# Changing a minibinder against a Burkholderia fimbrial protein

The target is a fimbrial protein from Burkholderia: MYLAGSIHAIAGSCNVPEQTIQMSTTNLARFNGIDSTSGETSFVIRINNCPAGFNRIRYELHPAQRPVSGMPGTLQPAPGATASGIGVKVADEGGRAVPFEISLPLTDYDRSTGGSYAIRMSASYIQTAPIMQPGLVNAMMVVLLNYL

The starting binder is: MSEEEKKLLEKAVEKAKEIVKKYLGDYELLQEQKKLMKFEAGYSAFVKLLVRDKSGKIYSFVTFFFIDKEGNVKFDRVIIRGEDVEIRIEGN

All structures and effects on binding described here are computed predictions, not laboratory measurements.

## Round 1: F64M

What happens when a flexible methionine replaces a phenylalanine on the binder's third strand? The design ranks better and becomes the parent sequence. F64 lies against target H62, P63 and A64, whereas M64 keeps only the contact with A64. The slimmer side chain may fit more easily here, though the contacts alone do not explain the gain.

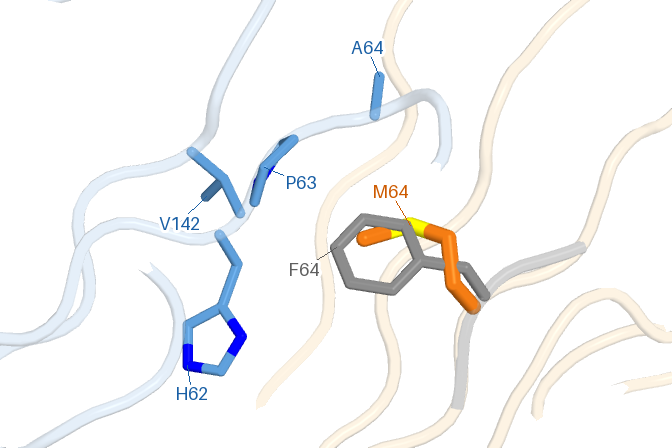
F64M beside target H62, P63, A64 and V142, with the old side chain in gray, the new one in orange and target residues in blue. In every panel, a dashed line is a polar contact in that particular model; the discussion ignores those that don't recur across predictions.

## Round 2: F66I

How does isoleucine compare with phenylalanine farther along that strand? Predicted binding is essentially unchanged, so F66 stays. The ring rests on target P79, while isoleucine only grazes A64, Q65 and P79. Elsewhere, binder R81 gains a salt bridge to target E60, and binder R88 a hydrogen bond to the backbone of target E101, without net benefit.

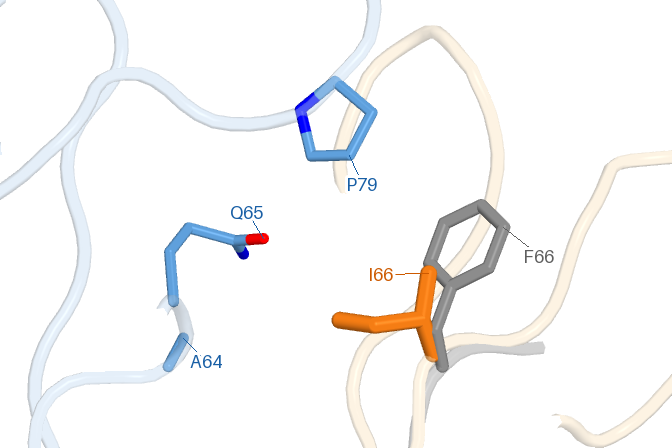
F66I near target A64, Q65 and P79.

## Round 3: K48F

What comes of trading a lysine on the second strand for an aromatic ring? Predicted binding is improved, and F48 joins M64 in the parent sequence. Both side chains touch target L144, but phenylalanine gives up lysine's hydrogen bond to target N146. A nonpolar partner for the leucine is plausibly worth more than that bond. The salt bridge from binder R81 to target E60 also appears, as it did in the neutral round 2.

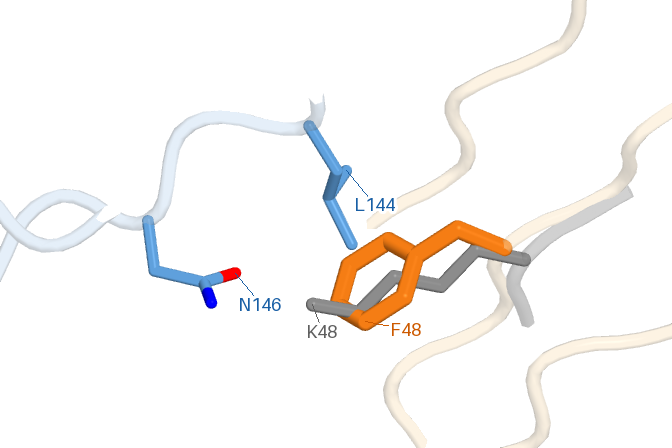
K48F with target L144 and N146.

## Round 4: A41K

Does it matter if a loop alanine grows into a lysine? The change is predicted to be neutral and is not kept. Alanine touches target P79, and lysine reaches G80 as well, but neither offers a partner for its charge.

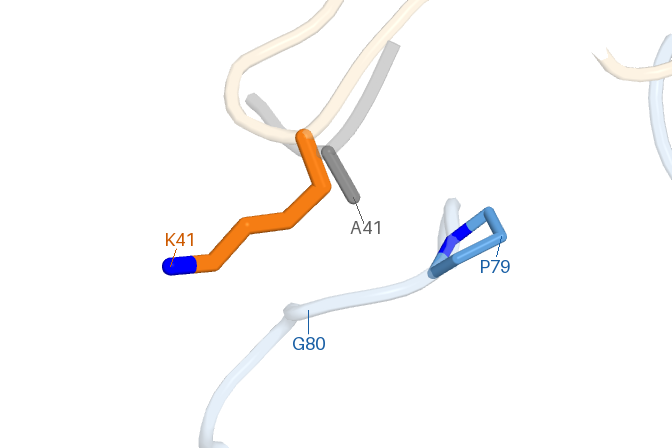
A41K beside target P79 and G80.

## Round 5: E90K

What does reversing a charge on the fifth strand do? The variant ranks about level with the parent sequence, which retains E90. Lysine loses glutamate's salt bridge with target R66 but still lies against that arginine. Binder D76 also pairs with it in the parent sequence, which may cushion the loss.

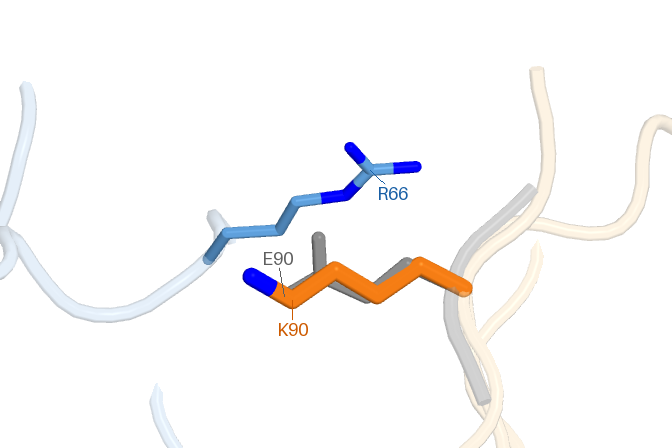
E90K next to target R66.

## Round 6: K54E

How does the opposite reversal fare in a binder loop? It makes no real difference to predicted binding, and K54 remains. Neither side chain keeps a consistent contact with the target, so the charge here probably has little bearing on the interface.

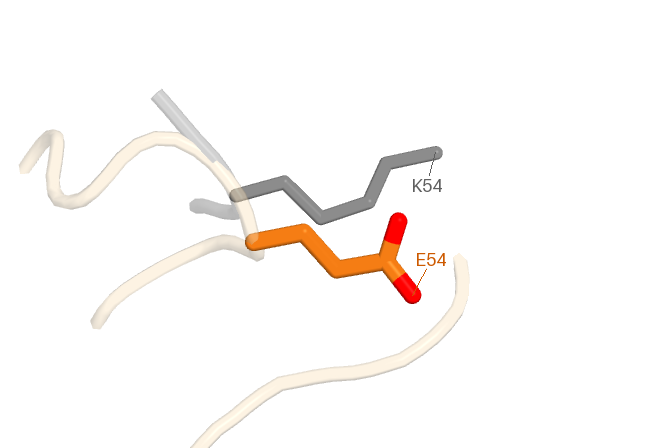
K54E, with no target residue near enough to draw.

## Round 7: F39Y

What if a loop phenylalanine gains a hydroxyl group? The two designs score alike, so the parent sequence stands. Either ring sits against target A78, P79 and M140, suggesting that this nonpolar patch engages the ring and merely accommodates the hydroxyl.

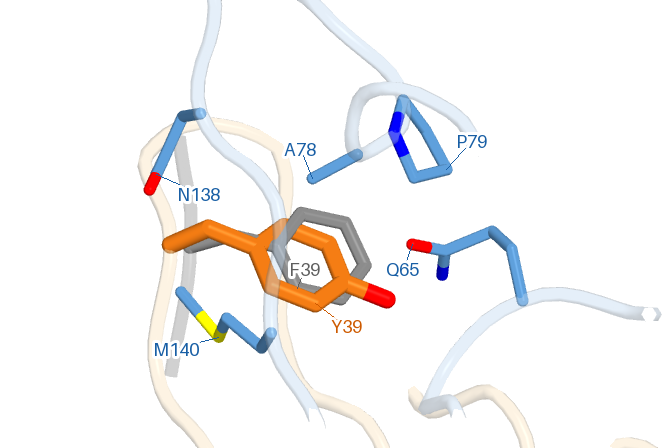
F39Y among target Q65, A78, P79, N138 and M140.

## Round 8: K35E

What follows when a lysine on the first strand becomes glutamate? The variant is expected to bind about as well and is set aside. K35 touches target H8 and forms a salt bridge with target E18, while glutamate makes no lasting contact. Those interactions appear to add little, perhaps because water competes well for charged groups.

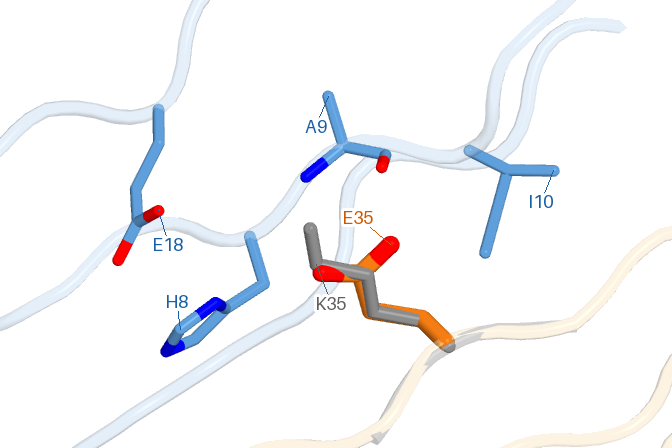
K35E with target H8, A9, I10 and E18.

## Round 9: V62I

Does an extra carbon on the third strand shift the ranking? It stays about the same, and V62 is retained. Valine and isoleucine are both branched and nonpolar, and both meet target H62. The added bulk finds no new partner.

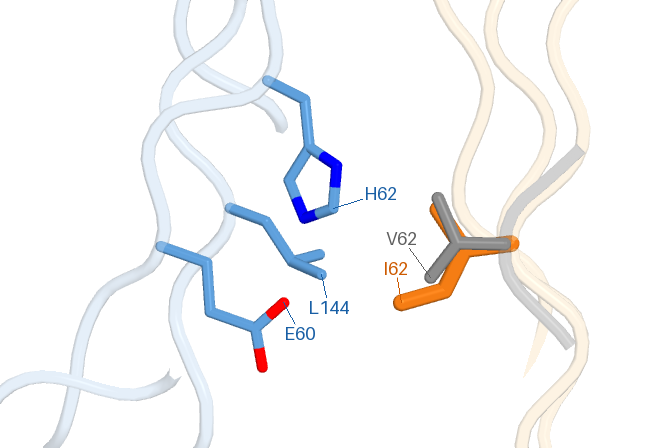
V62I near target E60, H62 and L144.

## Round 10: R77I

What is the effect of isoleucine in place of an arginine on the fourth strand? Predicted binding is reduced, so R77 stays. Arginine donates hydrogen bonds to the backbone of target P63 and A64, lies along R66 and forms a salt bridge with E101. Short, nonpolar isoleucine only brushes E101. Losing this network is the likely cost, and a new hydrogen bond from binder S44 to the backbone of target A64 does not make up for it.

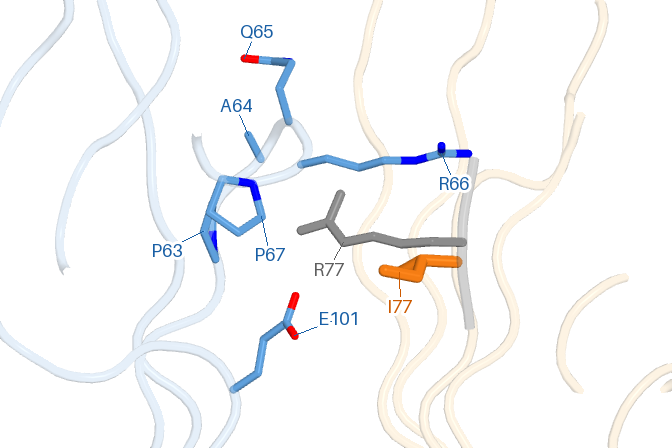
R77I with target P63, A64, Q65, R66, P67 and E101.

## Round 11: E90Q

How does an uncharged amide do at binder position 90? The predicted effect is neutral, and glutamate is kept. Glutamine remains against target R66, with a hydrogen bond replacing the salt bridge. Negative, positive and neutral side chains all rank similarly here, so the charge pair seems dispensable.

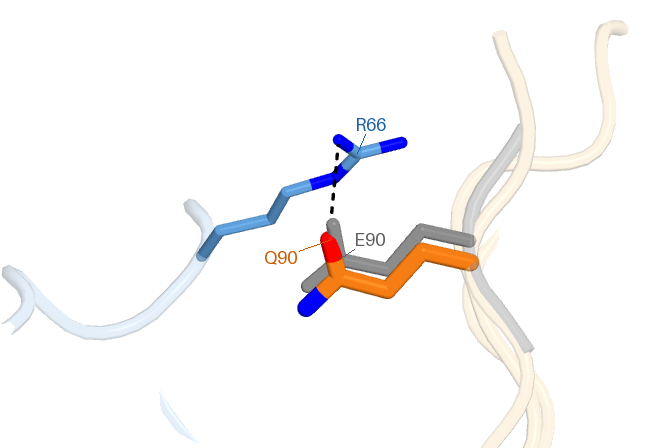
E90Q beside target R66.

## Round 12: F46Y

What if a phenylalanine on the second strand gains a hydroxyl group? This design scores far below the parent sequence and is dropped. F46 nestles among target I10, H62, V142 and L144, but tyrosine loses I10 and L144. Binder M64 also shifts from target A64 to H62. A polar hydroxyl is costly to bury without a partner, and it probably unseats the ring from this largely nonpolar site. The same swap is neutral at binder position 39, so the surroundings matter.

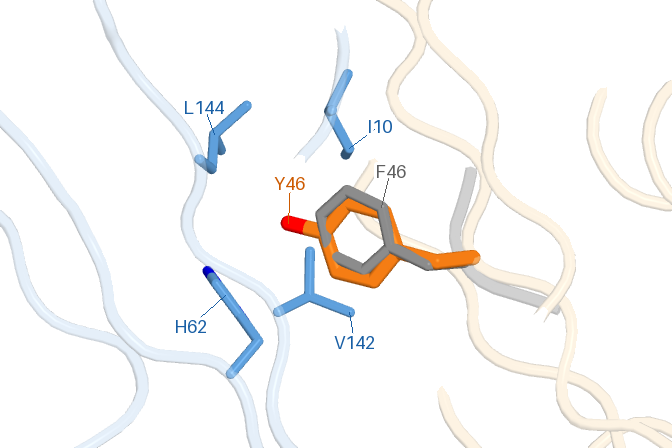
F46Y among target I10, H62, V142 and L144.

## Round 13: Q33W

How does a bulky tryptophan fare on the first strand? It ranks about even with glutamine, which stays. Q33 touches target I10 and L144 and hydrogen-bonds to the backbone of L145. Tryptophan keeps L144 and adds V142 but gives up the rest, so gains and losses may cancel.

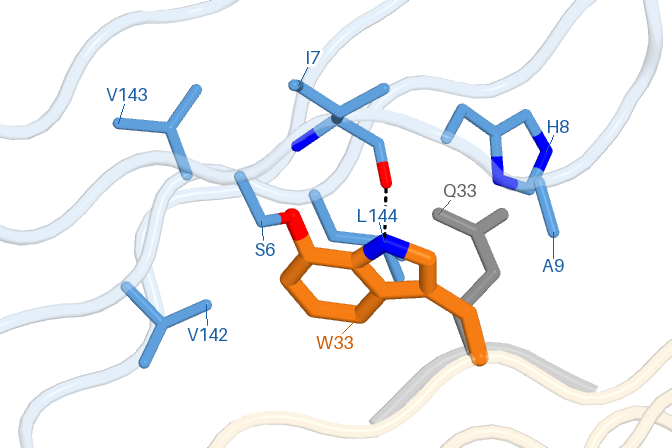
Q33W near target residues including H8, V142 and L144.

## Round 14: F66L

What does leucine do at binder position 66? Predicted binding is much the same, and the change is not adopted. In the current parent sequence F66 only skims target P79, and leucine is just as loosely in touch with target Q65. Together with F66I, this suggests a peripheral position.

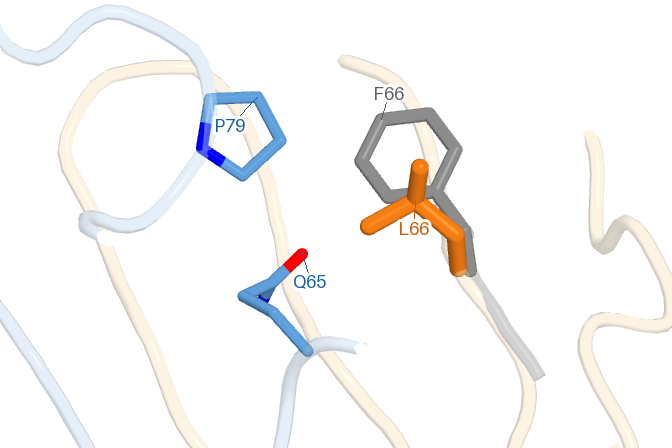
F66L with target Q65 and P79.

## Round 15: K38R

Does swapping lysine for arginine on the first strand make a difference? The change is predicted to be neutral, leaving K38 in place. Both side chains are positive and make only glancing contact with target M140, so the interface has little to respond to.

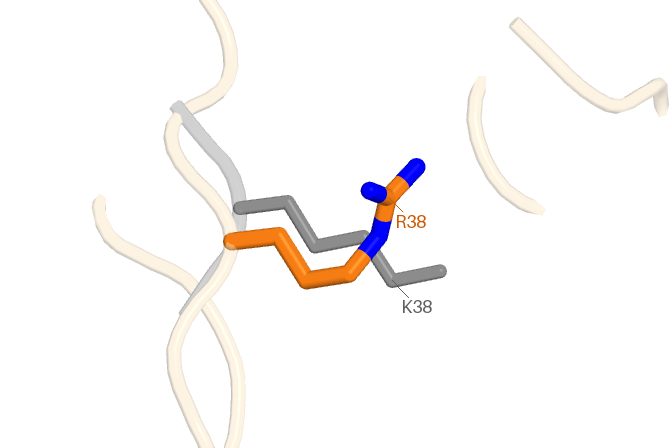
K38R, with no target residue close enough to show.

## Round 16: R81K

What about the reverse swap on the fourth strand? The variant is expected to be a comparable binder, and R81 stays. Lysine preserves the hydrogen bond to the backbone of target E101 but loses the salt bridge to target E60. That bridge therefore seems an unlikely source of the gain from K48F.

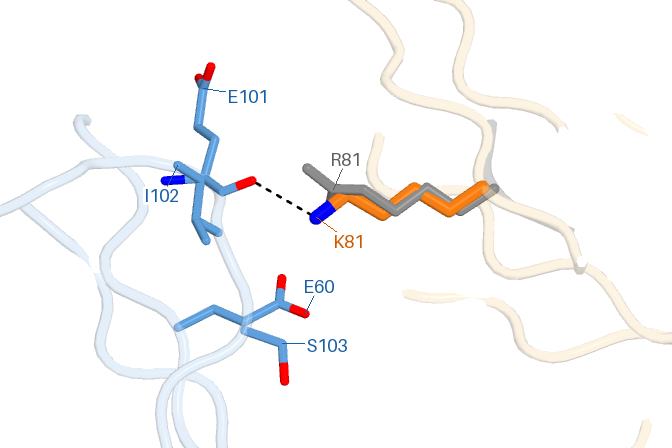
R81K beside target E60, E101, I102 and S103.

## The resulting design: F64M+K48F

The best design carries F64M+K48F and ranks far better than the start, with a confidently predicted interface.

Its sequence is: MSEEEKKLLEKAVEKAKEIVKKYLGDYELLQEQKKLMKFEAGYSAFVFLLVRDKSGKIYSFVTMFFIDKEGNVKFDRVIIRGEDVEIRIEGN

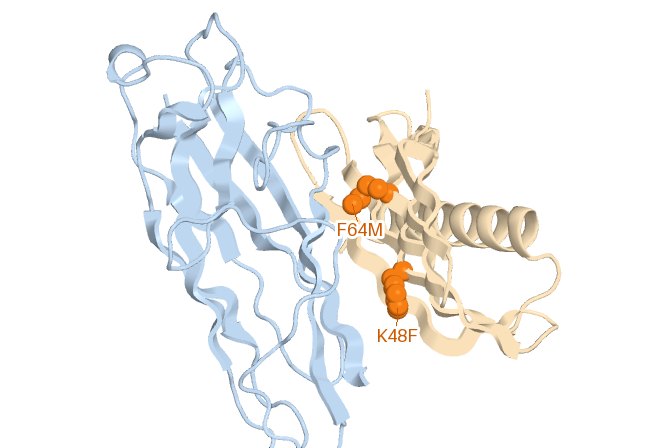
The whole final complex, with the target in pale blue, the binder in pale orange and the side chains of F64M+K48F as orange spheres.

## What this target wants from a binder

The predictions favor nonpolar side chains over the target surface around I10, V142 and L144. Phenylalanine is strongly preferred to tyrosine at binder position 46, and preferred to lysine at 48. Next to target A64, methionine suits binder position 64 better than phenylalanine. Binder M37, which is never varied, and an aromatic ring at 39 extend the packing toward target M140 and P79.

On the polar side, the predictions favor arginine at binder position 77, where it reaches both the target backbone at P63 and A64 and the charge of E101. The salt bridges of binder K35, R81 and E90 can each be lost with little predicted effect, and extra bulk at 33, 41 or 62 brings no clear gain. The changes to avoid are a hydroxyl on the ring at 46 and a short nonpolar side chain in place of R77.